# A two-helix minibinder against SRP19

A single tyrosine, set in a loop between a glutamate and a glycine, is the only aromatic residue in the site we are looking at. Next to it lie a small hydrophobic patch and a helix rich in charged side chains. The target is SRP19, a signal recognition particle protein, from Pleistophoridae.

Here is the target: MSTFAIYPCHMNAALSHKHGRKYNKKLCTSNPTIQEMEKAAAALGLQFTLEDKKTHPKTPLDPGRIRFSKEYGRLTVIRGLKQEIEELRIVKVEKEIAKKENVKAKIGTTVFMPRTKKKKDEKKSKKNK

And here is our 66-residue starting binder: SNESEERAAALRINLRLFLIIAARLIARYLRLRRRRKGSGGSDREFRAFLREIREMYRDFMADVSQ

The predicted pose of the binder on its target:
């Protein structure tokens, strides 16, 4: 069975073609990790082989590659991985923001508790007949 | 022929993948649209969504027409 391999540098928008990017920047995302790529492939229901110790010569400190059957279209797979990685990142950021706002709301309520200004608005005329 | 069957199998696999990716993109757009309650729809966001769908279709067609 013929397969093709995708390294993180292949779809890294932060790299030039000379430094290892293989696909158009529109198909890439910044600094993908092999863990993100694996999680994305699994979320899309793809069949793949993870080779976590293989490295691309141009990025020797960036471990891993993922292999797919050549029955899969390369551009379609890459687009799917890119989009899913970006979705996972958006969800992670949204969760962190929600946590911080919840904590800040509790702290802010406690800190602003002493509001000692009395209202002097009771000068409405009392009932007259 | 054997090549015709292989091409049909590859088309089915890639069409399924394309539809999965499209469904996820649509779901994201609908989620974003709901969050913009009361502000009126953003035409820019809808056009960006359509552009992404169109580019995705182009990539799919390039893969399957090879």
């Amino acid at each position: 069975m013929s397969t093709f391999a995708i390294y993180p540098c292949h779809m890294n928008a932060a790299l030039s073609h000379k430094h290892g990017r293989k696909y158009n920047k529109k198909l890439c995302t910044s600094n993908p990790t092999i863990q993100e790529m694996e999680k994305a492939a699994a979320a899309l229901g793809l069949q793949f082989t993870l080779e976590d110790k293989k490295t691309h010569p141009k990025t020797p400190l960036d471990p891993g590659r993922i292999r797919f059957s050549k029955e899969y279209g390369r551009l379609t797979v890459i687009r799917g991985l890119k989009q899913e990685i970006e979705e996972l990142r958006i969800v992670k950021v949204e969760k962190e923001i929600a946590k911080k706002e919840n904590v800040k709301a509790k702290i802010g309520t406690t800190v602003f508790m002493p509001r000692t200004k009395k209202k002097k608005d009771e000068k409405k005329s009392k009932k007259n007949k | 022929s054997n090549e015709s069957e292989e091409r049909a199998a590859a088309l089915r696999i890639n069409l399924r993948l394309f539809l999965i990716i499209a469904a996820r993109l649509i779901a994201r757009y609908l989620r974003l649209r709901r969050r913009r309650k009361g502000s009126g729809g953003s035409d820019r966001e809808f056009r960006a969504f359509l552009r992404e769908i169109r580019e995705m279709y182009r990539d799919f067609m390039a893969d399957v027409s090879q």

All the structures and effects we discuss come from prediction, and real binding may differ.

The binder's first helix runs from that tyrosine, Tyr72, to the target's Glu94, while its second faces the target's Leu75 and Arg79. Each round mutates the best design so far and is compared with it. Mutations come in pairs, so any explanation is an inference.

## Ile21Thr and Arg28Ala

We begin on the first helix, where Ile21 rests against target Gly80 and Arg28 forms a salt bridge with target Glu87. The predicted effect is strongly negative. Threonine still meets Gly80, but alanine hardly reaches Glu87. Losing the charge pair probably hurts, as may the thinner hydrophobic cover over the glycine.

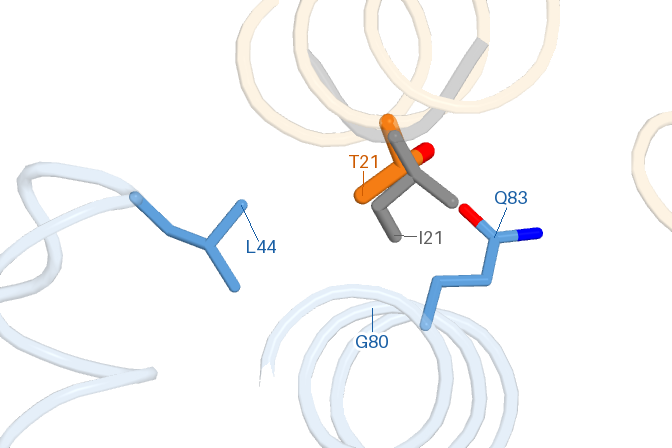
Ile21Thr near target Leu44, Gly80 and Gln83, with the old binder laid onto the new pose; the old side chain is gray, the new one orange and the target's residues blue. Each close-up shows one of several predicted models, with close polar atoms joined by dashes; only those that persist from model to model count as bonds in the text.

## Arg24Tyr and Arg31Gln

Arg24 hydrogen-bonds to the backbone of target Ala43 and pairs with Glu84, while Arg31 pairs with target Glu87. Replacing them has a strongly negative predicted effect. The binder has no reliable placement, so we cannot read new contacts, but removing positive charges opposite an acidic stretch is a plausible cause.

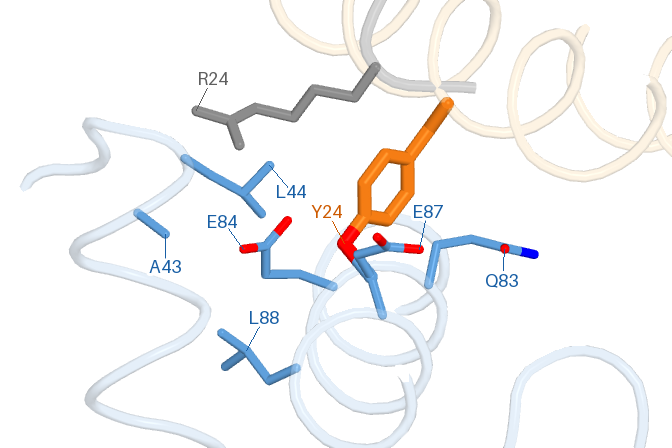
Arg24Tyr with target Ala43, Leu44, Gln83, Glu84, Glu87 and Leu88.

## Leu17Phe and Asp63Glu

Leu17 sits against the target's Leu46, Thr76 and Val77. Asp63 hydrogen-bonds to the target backbone from Arg74 to Thr76, and to the Thr76 side chain. Here too the predicted effect is strongly negative, and the pose is uncertain. Both replacements are larger, and either could disturb a close fit.

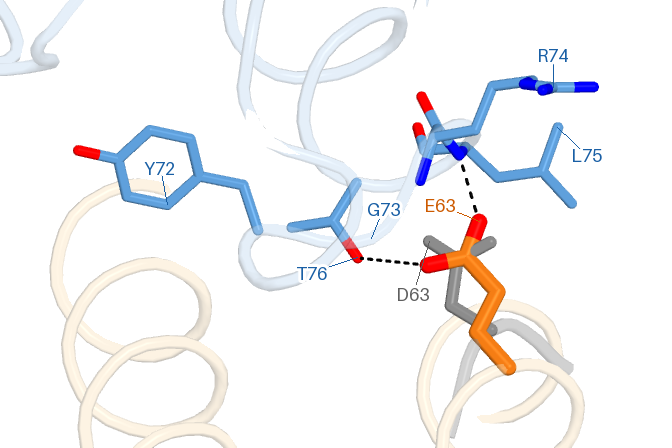
Asp63Glu beside target residues Tyr72 through Thr76.

## Arg24Ile and Asp59Tyr

This round changes Arg24, partner of target Ala43 and Glu84, and Asp59, which touches target Leu75 and pairs with Arg79. The predicted effect is negative. Isoleucine lies against the target's Gln83, and tyrosine against its Leu27, Leu75 and Arg79. Binder Glu52 picks up Arg79, but Arg35 loses target Glu94. The added packing apparently does not repay the lost salt bridges.

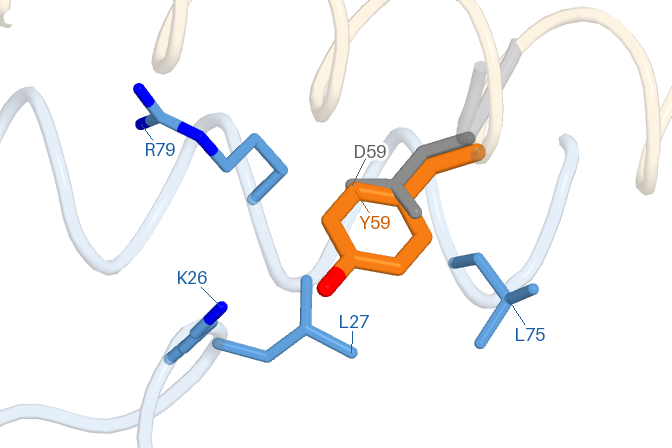
Asp59Tyr with target Lys26, Leu27, Leu75 and Arg79.

## Ile21Tyr and Glu52Val

Ile21 covers target Gly80, whereas Glu52 only brushes target Lys82 and Gln83. For this pair, the predicted effect is strongly negative. No dependable pose emerges. A glycine lets a neighbouring helix come close, and tyrosine may be too bulky for that gap, though the valine could also contribute.

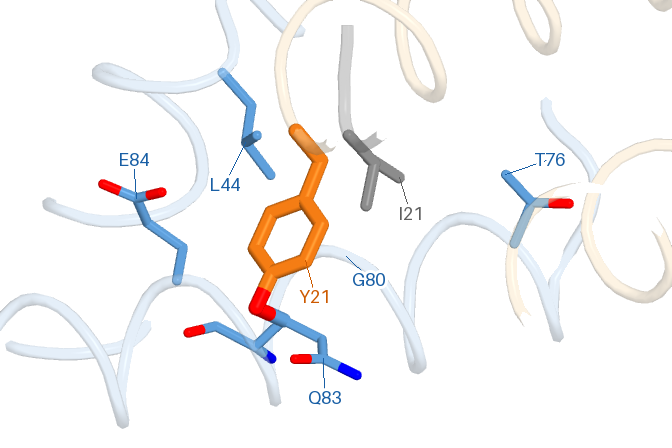
Ile21Tyr among target Leu44, Thr76, Gly80, Gln83 and Glu84.

## Leu17Met and Phe60Tyr

We return to Leu17, on the target's Leu46, Thr76 and Val77, and add Phe60, which grazes Thr76. These look like modest changes, and their predicted effect is strongly negative. With the placement uncertain, we can only suggest that flexible methionine fills the patch less well than branched leucine, or that the new hydroxyl is awkward.

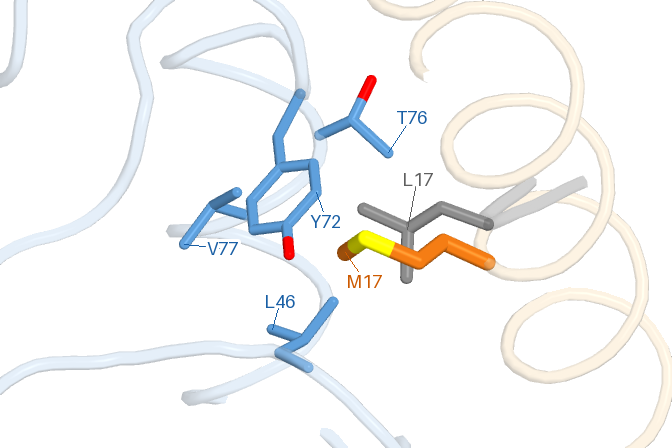
Leu17Met facing target Leu46, Tyr72, Thr76 and Val77.

## Glu55Gln and Phe60Thr

On the second helix, Glu55 pairs with target Lys26 and Arg79, and Phe60 lightly meets target Thr76. The predicted effect comes out strongly negative. Neutral glutamine gives up the salt bridges and scarcely reaches Arg79, a likely cost. Threonine keeps the faint Thr76 contact, but might support the binder's own fold less well.

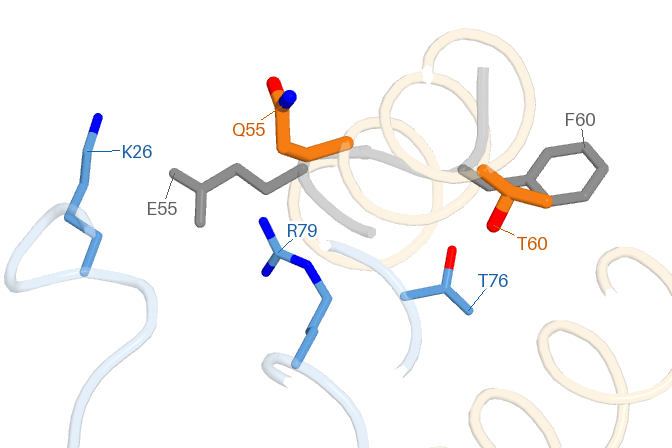
Glu55Gln and Phe60Thr with target Lys26, Thr76 and Arg79.

## Leu17Phe and Leu25Tyr

Now Leu17, from the hydrophobic patch, changes along with Leu25, which just skims target Gln83. We get a strongly negative predicted effect. Tyrosine does settle on Gln83, but phenylalanine trades the patch for target Tyr72, and binder Asn14 loses its hydrogen bonds to the backbone of target Glu71 and Gly73. The ring may be pushing this end of the helix out of position.

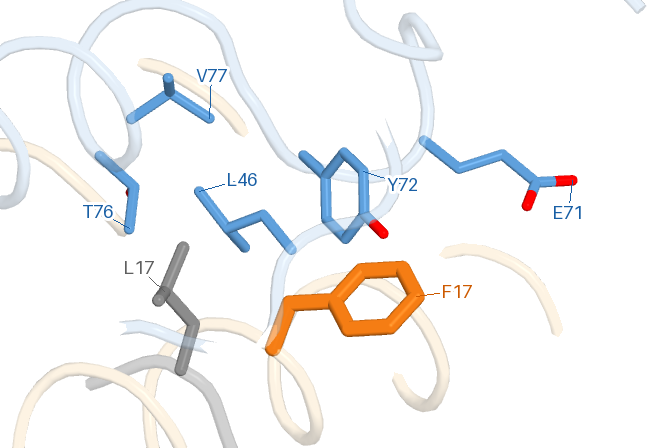
Leu17Phe with target Leu46, Glu71, Tyr72, Thr76 and Val77.

## Ala9Arg and Ile20Arg

Ala9 has no lasting contact with the target, and Ile20 only grazes target Leu44. With arginine at both, the predicted effect is positive. Arg9 forms a salt bridge with target Glu71. Arg20 lies against Leu44 and hydrogen-bonds to its backbone, although binder Arg24 lets go of target Ala43. These long side chains seem to reach new partners without crowding the centre. We carry both mutations forward in the new best design so far.

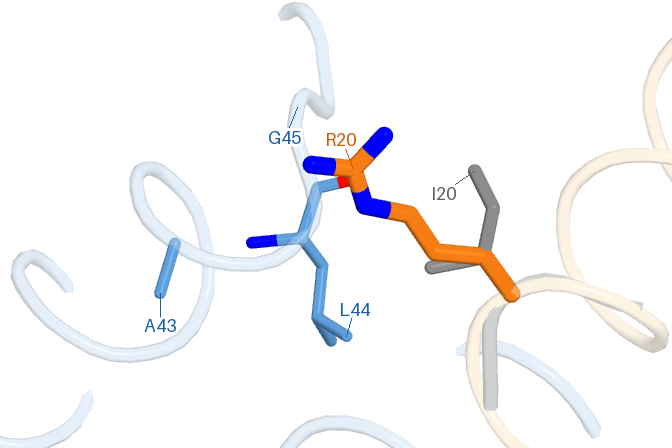
Ile20Arg beside target Ala43, Leu44 and Gly45.

## Arg9Lys and Leu17Phe

Arg9 now pairs with target Glu71, and Leu17 still occupies the hydrophobic patch. Changing them together gives a strongly negative predicted effect. The shorter lysine finds no stable partner. Phenylalanine touches the whole patch plus target Leu44 and Tyr72, yet binder Asn14 again loses its backbone hydrogen bonds. Broader packing may be coming at the expense of polar contacts.

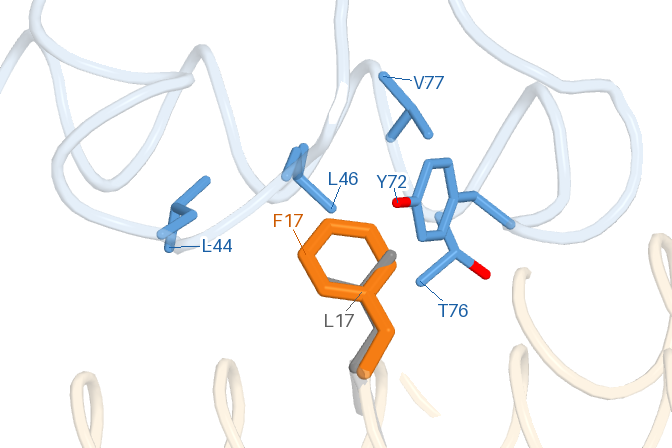
Leu17Phe among target Leu44, Leu46, Tyr72, Thr76 and Val77.

## Leu17Arg and Asp59Thr

What about a charge in place of Leu17, on target Leu46, Thr76 and Val77, and threonine in place of Asp59, on target Leu75 and Arg79? The predicted effect is strongly negative, with no trustworthy pose. Burying arginine against hydrophobic residues is probably costly, and threonine cannot keep the salt bridge to Arg79.

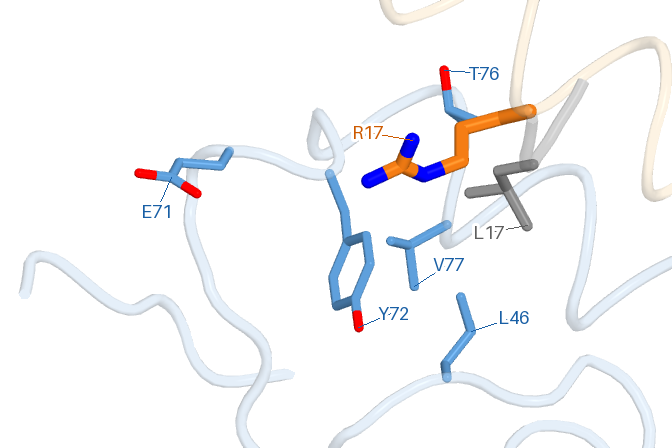
Leu17Arg with target Leu46, Glu71, Tyr72, Thr76 and Val77.

## Asn14Leu and Glu55Arg

Asn14 touches target Tyr72 and hydrogen-bonds to the backbone on either side of it; Glu55 pairs with target Lys26 and Arg79. The predicted effect of these mutations is negative. Leucine meets target Thr76 but has no side-chain group for hydrogen bonding, and Arg55 puts a positive charge near Lys26. Either could explain the setback.

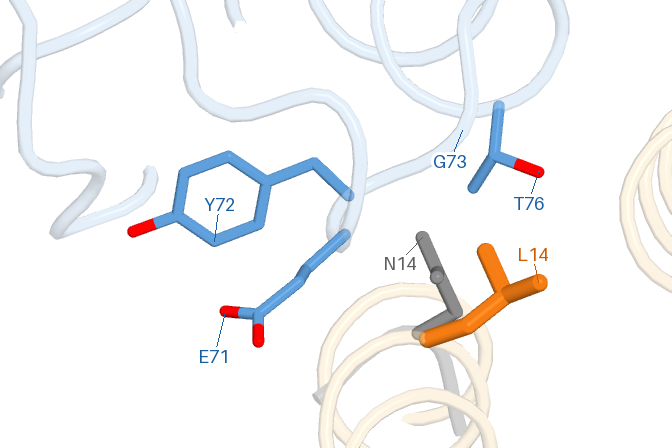
Asn14Leu beside target Glu71, Tyr72, Gly73 and Thr76.

## Leu17Glu and Ala62Leu

Here Leu17, on the hydrophobic patch, becomes acidic, and Ala62, in faint contact with target Leu75, grows larger. A strongly negative predicted effect follows, and the binder cannot be placed with confidence. The likelier cause is the carboxylate, which would have to shed water to sit against target Leu46 and Val77.

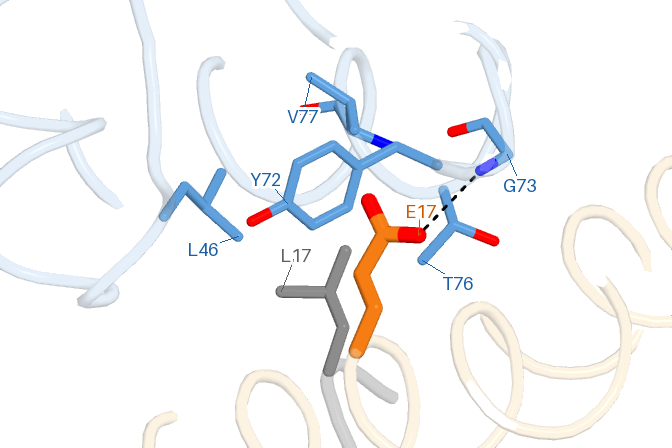
Leu17Glu facing target Leu46, Tyr72, Gly73, Thr76 and Val77.

## Phe60Leu and Asp63Asn

Phe60 brushes target Thr76, while Asp63 hydrogen-bonds to that side chain and to the backbone of Leu75 and Thr76. The pair's predicted effect is strongly negative. Leucine keeps the light contact, but asparagine merely touches target Gly73, without the hydrogen bonds. Backbone NH groups at the start of a helix welcome a short carboxylate, which could explain why designs with asparagine and glutamate both fare poorly.

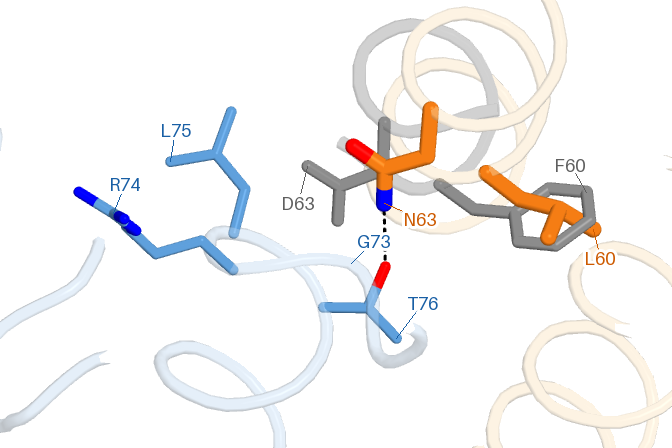
Asp63Asn and Phe60Leu with target Gly73, Arg74, Leu75 and Thr76.

## Met56Gln and Phe60Tyr

Met56 leans on target Arg79, and Phe60 lies at the edge of target Thr76. Making both more polar has a negative predicted effect. The new residues keep the same partners, so the contacts do not explain this result.

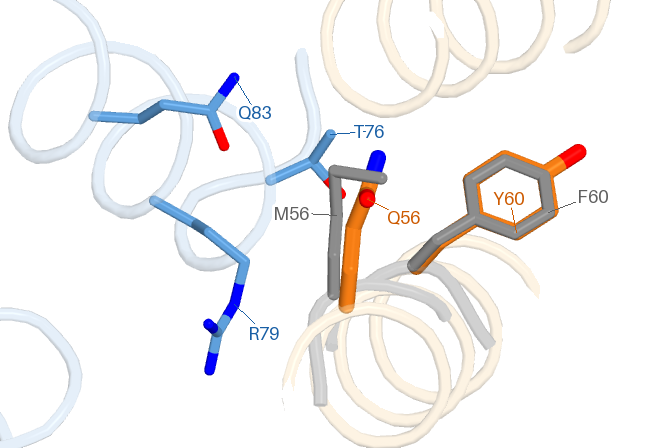
Met56Gln and Phe60Tyr near target Thr76, Arg79 and Gln83.

## Arg20Leu and Arg24Ala

Arg20 holds target Leu44 by packing and a backbone hydrogen bond, and Arg24 pairs with target Glu84. Without these arginines, the predicted effect is negative. Leucine keeps the packing but loses the hydrogen bond, and alanine makes no lasting contact. The likely trouble is that nothing replaces what is removed.

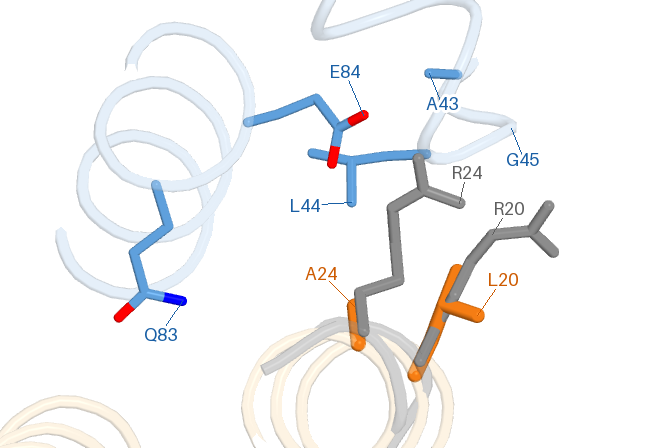
Arg20Leu and Arg24Ala with target Ala43, Leu44, Gly45, Gln83 and Glu84.

## Leu17Phe and Arg24Met

This round alters Leu17, on target Leu46, Thr76 and Val77, and Arg24, paired with target Glu84. In prediction, the effect is strongly negative. Methionine lies against target Leu44 and Glu84, and phenylalanine adds Leu44 to the patch contacts. Binder Asn14 loses its bond to target Gly73, as in every readable pose with Phe17, which points toward the ring as the problem.

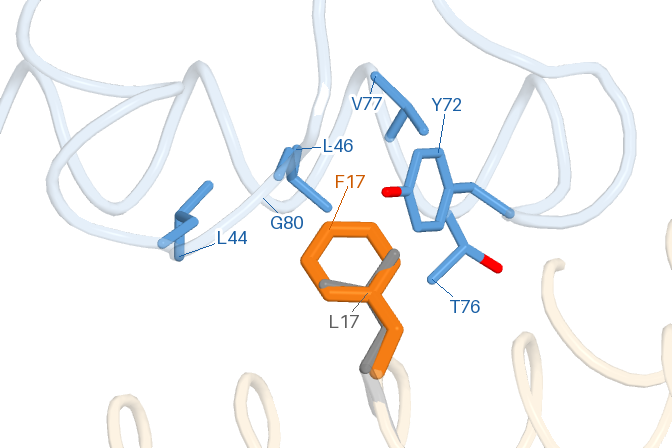
Leu17Phe with target Leu44, Leu46, Tyr72, Thr76, Val77 and Gly80.

## Phe18Met and Arg24Ile

Phe18 has only a glancing contact with target Thr76, and Arg24 has its salt bridge to target Glu84. This time the predicted effect is positive, and we keep both mutations. Methionine stays peripheral, while isoleucine lies along the target's Glu84 and Glu87. Binder Leu17 gains target Leu44 and Arg28 hydrogen-bonds to target Gln83, though Glu55 loses target Arg79.

The helix may be seating better, but neither mutation can take sole credit. Recall that Arg24Ile had a negative predicted effect alongside Asp59Tyr on the starting design, so context seems to matter.

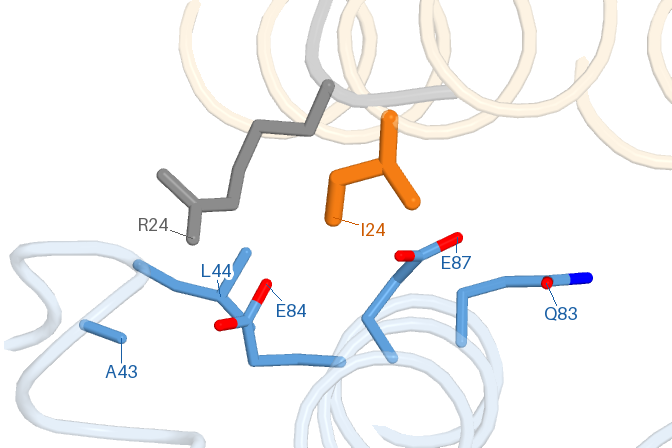
Arg24Ile among target Ala43, Leu44, Gln83, Glu84 and Glu87.

## What this target wants from a binder

The best design overall carries Ala9Arg, Phe18Met, Ile20Arg and Arg24Ile. It improves on the start in prediction, and its interface is modelled with confidence.

Its sequence is: SNESEERARALRINLRLMLRIAAILIARYLRLRRRRKGSGGSDREFRAFLREIREMYRDFMADVSQ

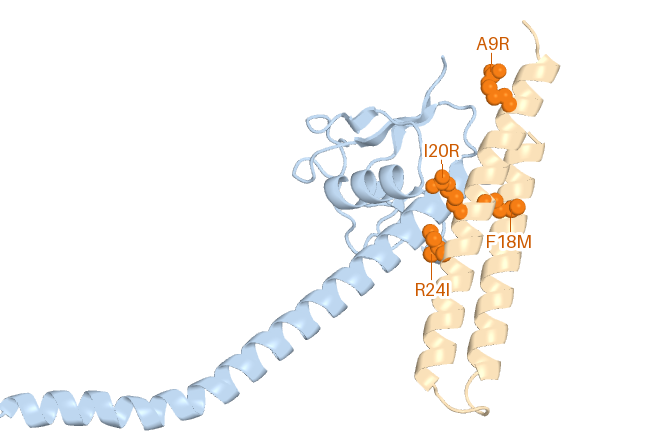
The final complex, with the target pale blue, the binder pale orange and the side chains that differ from the start as orange spheres.

At the centre, the predictions favor compact hydrophobic residues: Leu17 on the target's Leu44, Leu46, Thr76 and Val77, and Ile21 over its Gly80. Every design that replaces either fares much worse, though always with a second mutation present. Beside them, Ile13 lies on target Tyr72, and short polar side chains hold the target backbone, Asn14 at Glu71 and Gly73, and Asp63 at Leu75 and Thr76.

Around that centre, the predictions favor complementary charge. The first helix offers Arg9 to target Glu71, Arg28 and Arg31 to Glu87, and Arg35 to Glu94, while Arg20 reaches the backbone of target Leu44. Position 24 can do without a charge, with isoleucine packing along the glutamates. The second helix offers acidic Glu52, Glu55 and Asp59 to the target's Lys26 and Arg79.

The predictions argue against rings or charges at position 17, a positive charge facing target Lys26, and even conservative changes to Asp63. Above all, they favor reaching new partners from the rim while preserving the close fit and backbone hydrogen bonds in the middle.